Reshaping a minibinder against a Gfo/Idh/MocA family protein

An exposed hydrophobic patch bordered by polar and charged groups poses a problem of chemistry: a binder must cover the greasy surface closely without stranding the groups at its rim. The target here, a Gfo/Idh/MocA family protein from Bacteroidota, has such a site, and the sequence shown may be just one of its domains. All structures and binding effects are computed estimates that only experiments could confirm.

Target sequence: MKNTKINTGILSFGMSGRVFHAPFIHSNPHFNFVAVVERSQKIAQDLYPEIKSYDTVDQLLADDKIALVIVNTPNHTHFEFATEALKAGKHVLIEKPAVENITQFNELSEVSKKSGKRIFFYQNRRYDSHFLDVKKLLKVAILVN

Starting minibinder, 75 residues: MKELEKKIEDLLDEIYELLDEGDEENEKKIEELMDELADAMDEYAEEEGPDSILYNRYMYMAPLLEIIYYILMKN

The binder begins with its third helix across the target's Phe20, Phe24, Phe31, Leu93, Phe120 and Tyr122. Its first helix hydrogen-bonds to target Asn28 and His30, and its second forms a salt bridge with target Arg125. Each trial alters the running best, initially this design, and is compared with it.

Trial 1 makes Arg57Tyr in the third helix, where the arginine only grazes target Phe24. Predicted affinity decreases. The tyrosine meets target Phe24 and Ala141, but the binder moves, and its Tyr60 and Leu64 lose target Phe20 and Phe24 respectively. The new packing, even with a hydrogen bond from Tyr60 to target His21, apparently does not repay those losses.

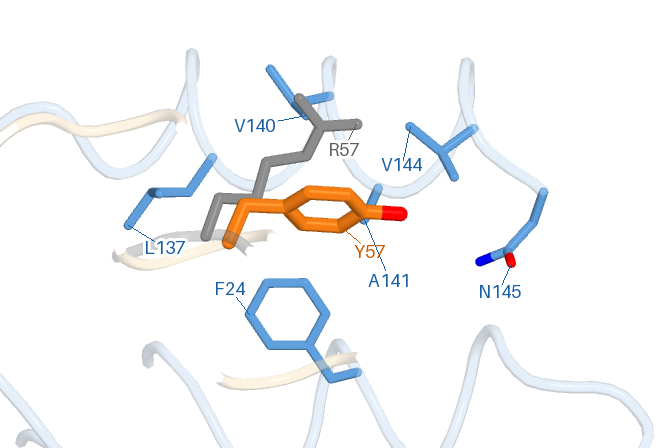
Arg57Tyr near target Phe24 and Ala141, with the old side chain gray, the new one orange and target residues blue. In every panel, a dashed line is a polar contact in that particular model; the description keeps to bonds found in a majority of the models.

Trial 2 is Glu66Gly, at a third-helix glutamate resting against target Phe120. The calculation strongly disfavors it. No reliable bound arrangement emerges, so contacts cannot explain the result, though glycine's flexibility may destabilize the helix.

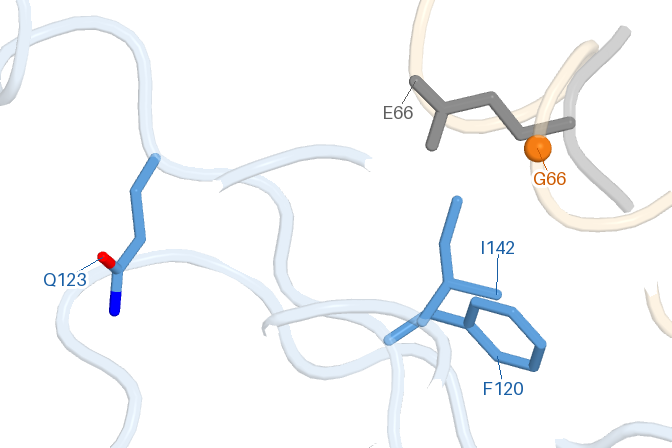
Glu66Gly beside target Phe120, Gln123 and Ile142.

Trial 3 pairs Pro50Ala, in a loop without lasting target contact, with Pro63Leu, where the third helix meets target Leu93 and Tyr122. The modelled interaction gets stronger, and both substitutions are carried forward. Leu63 keeps the proline's partners, while Ala50 brushes target Arg125. The binder resettles, its Tyr60 hydrogen-bonding to target His21 and its Leu64 reaching target Asn28. Leucine plausibly helps by restoring the helical backbone hydrogen bond that proline cannot donate, but neither change is isolated.

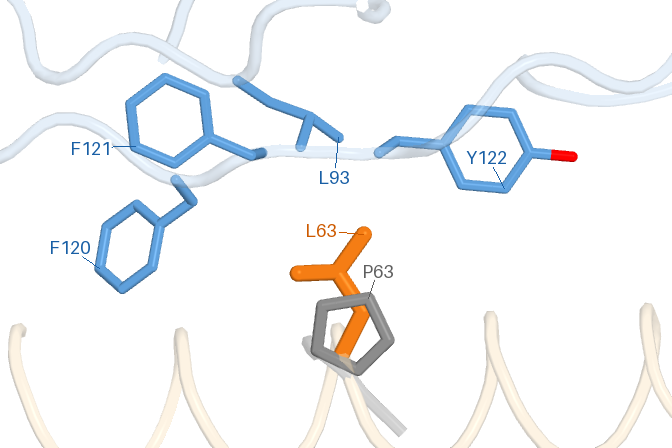
Pro63Leu among target Leu93, Phe120 and Tyr122.

Trial 4 combines Asp20Ser and Tyr70Leu. The first-helix aspartate hydrogen-bonds to target His30, and the third-helix tyrosine lies against target Arg118 and Phe120. Predicted affinity is essentially unchanged, so the running best stays. Ser20 gives up the hydrogen bond and Leu70 keeps both neighbors, suggesting that neither that bond nor the aromatic ring is essential at this stage.

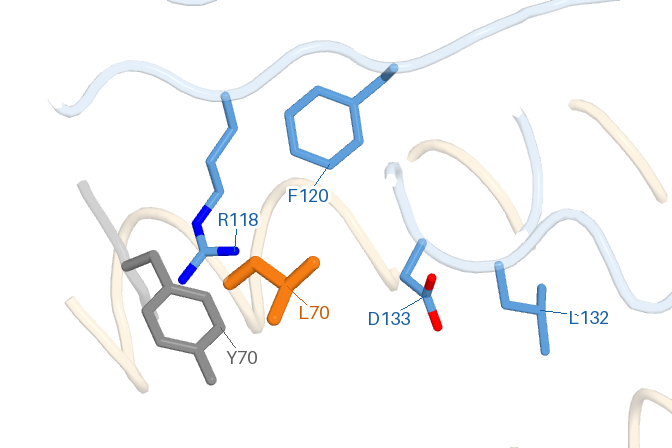
Tyr70Leu beside target Arg118 and Phe120.

Trial 5 introduces Glu66Gln and Ile68Val. In the running best, Glu66 only skims target Phe120, while Ile68, on the same helix, contacts target His30 and Phe31. The calculation shows no clear preference, and neither is kept. Gln66 touches target Ile142, and Val68 retains both partners, so a smaller branched side chain seems adequate there.

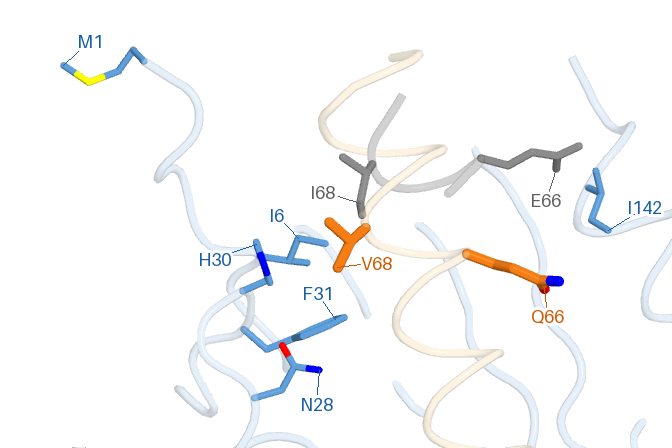
Ile68Val and Glu66Gln with target His30, Phe31 and Ile142.

Trial 6 tests Asp20Glu, at the hydrogen bond to target His30, with Ile71Asn, where the third helix nestles among target Ile6, His91 and Phe120. The pair is predicted to weaken binding greatly. Glu20 preserves its hydrogen bond, but Asn71 keeps only Ile6, and as the binder moves, its Leu72 leaves target Thr4 and Ile6. A polar amide in a largely hydrophobic recess is the likelier cause, though it is not tested alone.

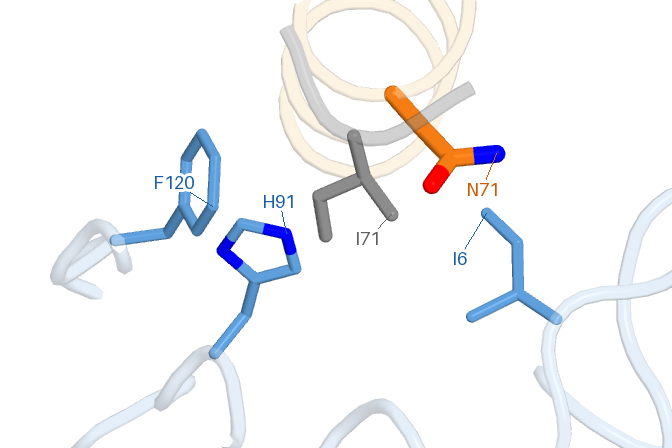
Ile71Asn near target Ile6, His91 and Phe120.

Trial 7 makes Ile53Tyr, at a third-helix position with no persistent target contact, and Glu66Ile, at the glutamate skimming target Phe120. The modelled interaction is about as strong as before, and both are set aside. Tyr53 finds no partner, while Ile66 lies against target Phe120 and Leu138. Extra hydrophobic contact at this edge appears to offer little.

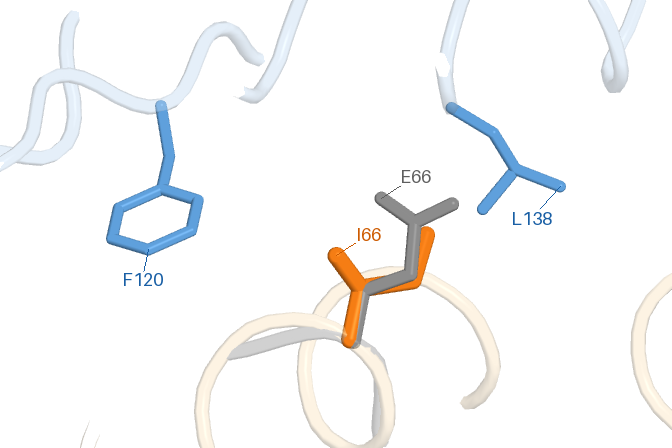
Glu66Ile beside target Phe120 and Leu138.

Trial 8 is Leu64Met, where the third helix touches target Phe24, Asn28 and Phe31. It is expected to leave affinity much the same and is not adopted. Methionine reaches the same residues, probably because its flexible nonpolar chain can fill a similar space.

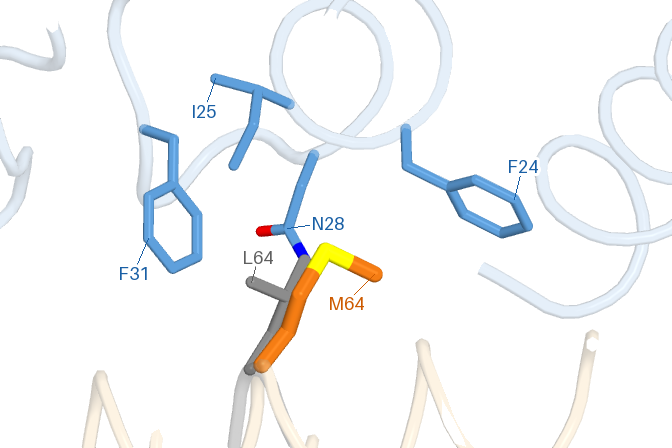
Leu64Met among target Phe24, Asn28 and Phe31.

Trial 9 combines Ala50Leu, at the loop residue brushing target Arg125, with Leu64Ile, at the leucine spanning target Phe24, Asn28 and Phe31. Predicted affinity decreases. The binder repositions, and Leu50 meets target Asn124 and Tyr127, but Ile64 retains only Phe31. Since methionine is tolerated, branching close to the backbone may be the trouble at position 64, although the loop substitution could contribute.

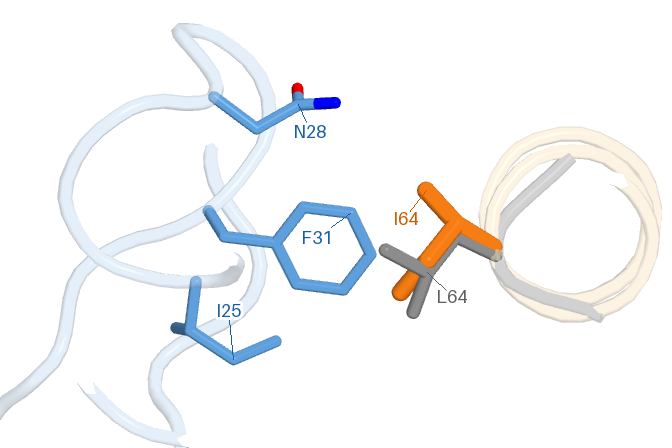
Leu64Ile near target Ile25, Asn28 and Phe31.

Trial 10 brings Leu63Ala and Ile68Lys. The leucine contacts target Leu93 and Tyr122, and the isoleucine target His30 and Phe31. This combination is disfavored by the calculation. Ala63 hardly reaches Tyr122, and binder Leu64 loses target Phe24, whereas Lys68 keeps its neighbors and hydrogen-bonds to the backbone of target Thr4. An underfilled space at position 63 is a plausible cause, as is a charge beside Phe31.

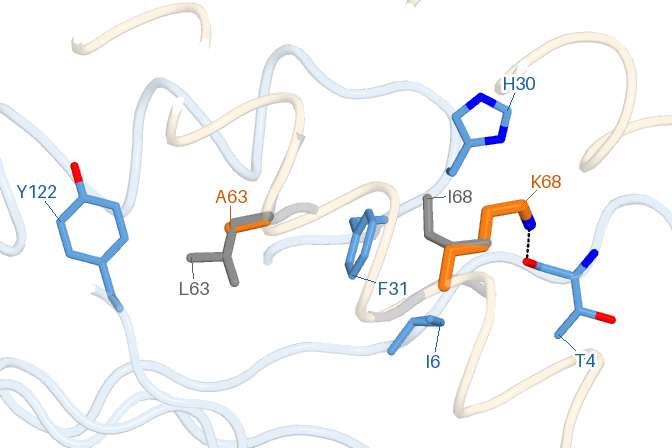
Ile68Lys and Leu63Ala with target Thr4, His30, Phe31 and Tyr122.

Trial 11 makes Tyr16Asn, at a first-helix tyrosine hydrogen-bonded to target Asn28, and Leu63Ile, against target Leu93 and Tyr122. Together they are expected to enhance affinity, and this design becomes the running best. Asn16 merely brushes target His30, and Ile63 keeps the leucine's partners. The binder settles differently, with its Met34 against target Arg125, its Asp35 salt-bridged to that arginine, and its Ala38 backbone hydrogen-bonded to target Asn124. This engagement of the second helix may explain the gain, which cannot be assigned to either substitution.

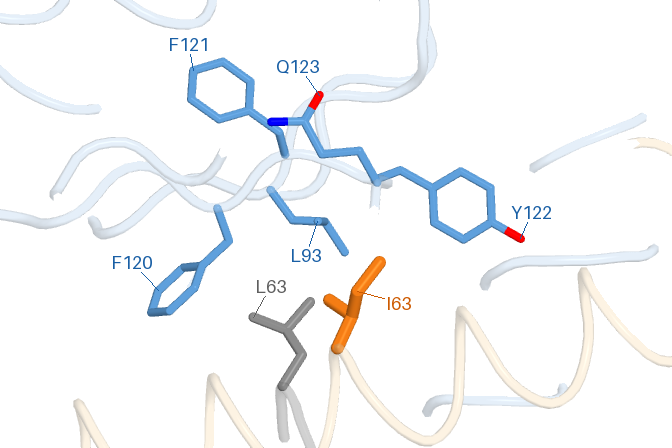
Leu63Ile among target Leu93, Tyr122 and Gln123.

Trial 12 is Asp35Gly, at the second-helix aspartate now paired with target Arg125. Predicted affinity hardly moves, and the aspartate stays. Glycine makes no lasting contact, and nearby links to target Arg125 and Asn124 also disappear. These rim interactions may therefore be individually cheap to lose, perhaps because water competes for them.

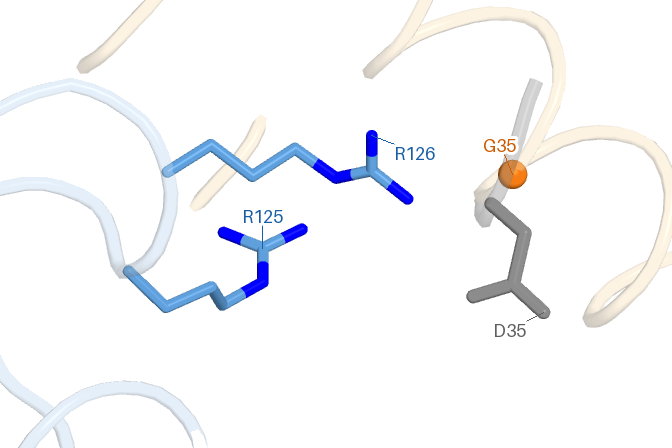
Asp35Gly near target Arg125 and Arg126.

Trial 13, Asp39Glu, lengthens a second-helix side chain that forms a salt bridge with target Arg126. The calculation finds little difference, and the running best stands. Glu39 loses the bridge despite having the same charge, and binder Asp42 loses a hydrogen bond to target Asn124. Again, particular pairings on this rim seem dispensable.

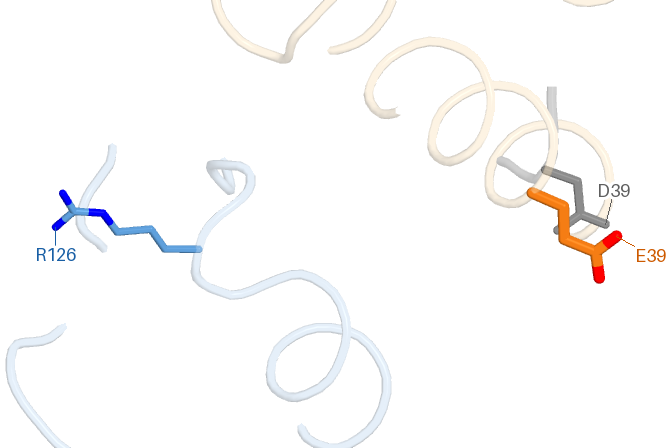
Asp39Glu near target Arg126.

Trial 14 places Ile63Tyr at the contact with target Leu93 and Tyr122. The modelled interaction gets weaker. The tyrosine touches target Tyr122 and Leu138 and hydrogen-bonds to the Gln123 backbone, but misses Leu93. The binder is displaced, losing second-helix contacts with target Arg125 and bringing its Asp42 near the like-charged target Asp133. The ring is probably too large for a space that suits leucine and isoleucine.

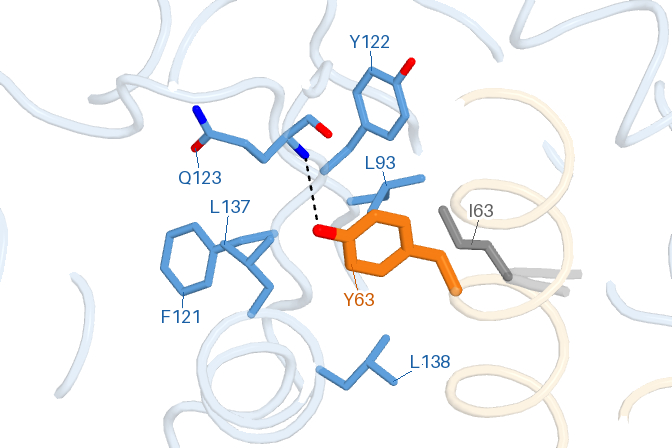
Ile63Tyr with target Leu93, Tyr122, Gln123 and Leu138.

Trial 15 reverses a charge with Glu66Lys, at a glutamate that now forms a salt bridge with target Arg125. The substitution is predicted to strengthen binding and is carried forward. Lys66 lies along target Phe120, hydrogen-bonds to the backbone of target Gln123 and Arg125, and pairs with target Asp128. Binder Glu31 and Met34 also pick up target Arg126. Lysine likely fits because its hydrocarbon stem covers the ring while its charged tip reaches oxygen partners, a combination that glutamate, glutamine, isoleucine and glycine cannot match.

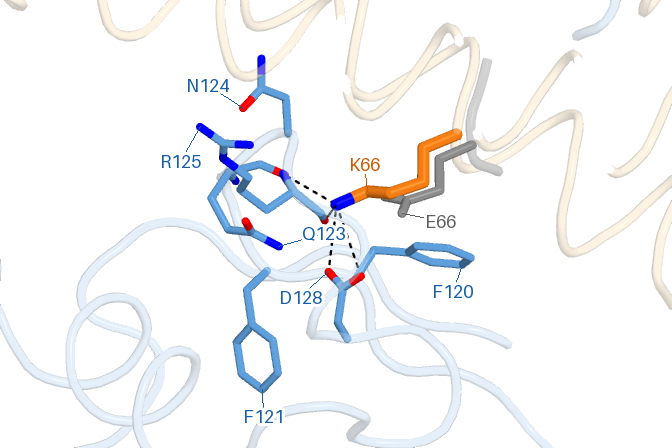
Glu66Lys with target Phe120, Gln123, Arg125 and Asp128.

Trial 16 joins Asp51Asn, in the loop and without steady target contact, to Asn56Ile, where the third helix lightly touches target Phe20 and Tyr122. Predicted affinity decreases sharply. The complex cannot be modelled with confidence, leaving no contacts to explain why.

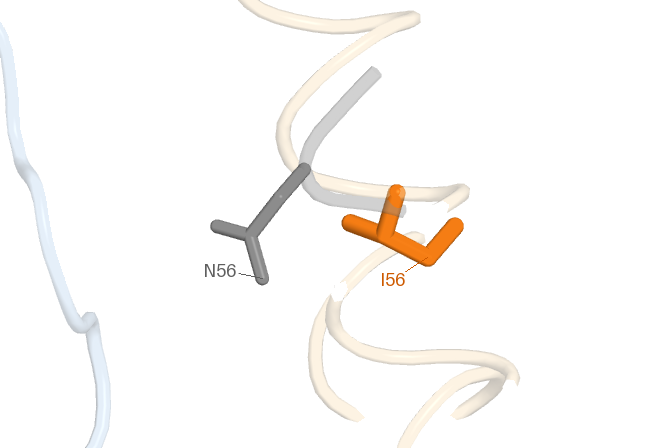
Asn56Ile, with no target residue close enough to be drawn.

Trial 17 repeats Asn56Ile, near target Phe20 and Tyr122, alongside Tyr70Glu. The tyrosine now contacts target Arg118, Phe120 and Ser129, hydrogen-bonding to Ser129 and, through its backbone, to Arg118. The pair is expected to reduce affinity. Ile56 meets Phe20 and Glu70 forms a salt bridge with Arg118, but the Ser129 contact disappears, as do binder Met59's contact with target Tyr122 and Lys66's hydrogen bond to target Gln123. These losses seem to outweigh the gains, and either substitution could be responsible.

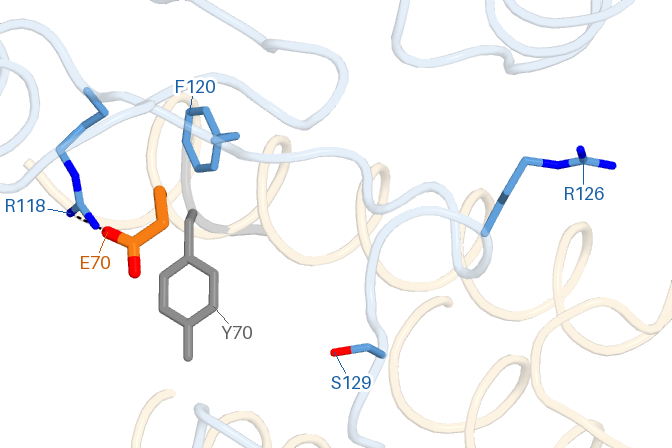
Tyr70Glu beside target Arg118, Phe120 and Ser129.

Trial 18 combines Asp51Asn with Ile53Pro, both at positions lacking steady target contact. The calculation is indifferent, and neither is retained. Both new residues stay clear of the target, and the proline may be tolerated because it lies near the start of the helix. That Asn51 is accepted here casts suspicion on Asn56Ile in trial 16, without isolating it.

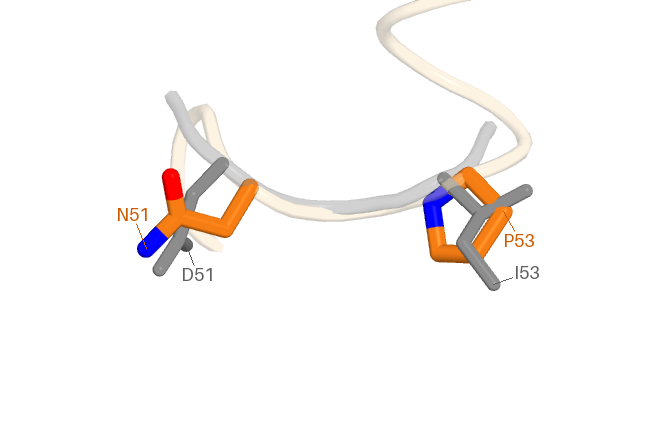
Asp51Asn and Ile53Pro, with no target residue close enough to be drawn.

The best design overall is that of trial 15, carrying Tyr16Asn, Pro50Ala, Pro63Ile and Glu66Lys. It is strongly favored over the start by the calculation, and its interface is predicted with confidence.

Final sequence: MKELEKKIEDLLDEINELLDEGDEENEKKIEELMDELADAMDEYAEEEGADSILYNRYMYMAILLKIIYYILMKN

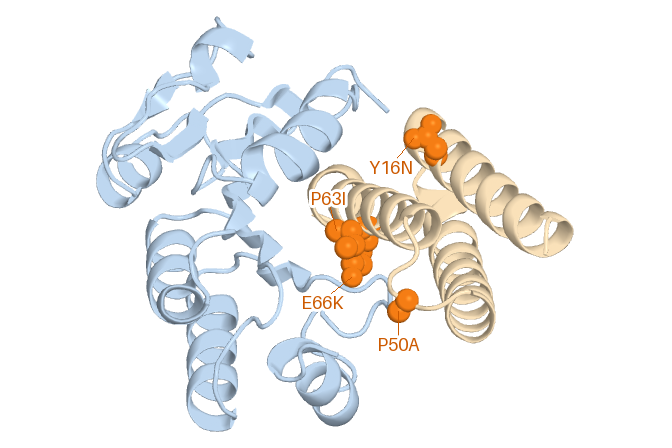
The whole final complex, with the target pale blue, the binder pale orange and the side chains that differ from the start as orange spheres.

For this target, the predictions favor a helix with a closely fitted hydrophobic face. Binder Tyr60 covers target Phe20, His21, Phe24 and Tyr122, and Ile67 covers target Phe31, Leu93 and Phe120, although neither is varied here. Position 63 suits a medium aliphatic side chain such as isoleucine against target Leu93 and Tyr122. Position 64 accepts leucine or methionine, position 68 isoleucine or valine, and position 71 appears to need a nonpolar residue for target Ile6, His91 and Phe120.

At the rim, the predictions favor lysine at binder position 66, reaching target Asp128 and the nearby backbone, and support keeping Tyr70 against target Arg118 and Phe120. Second-helix acids complement target Arg125 and Arg126, though the individual salt bridges tested matter little. They argue against glycine at 66 and tyrosine at 57 or 63. Less certainly, because these are tested only in pairs, they also discourage isoleucine at 56 or 64, alanine at 63, lysine at 68, glutamate at 70 and asparagine at 71.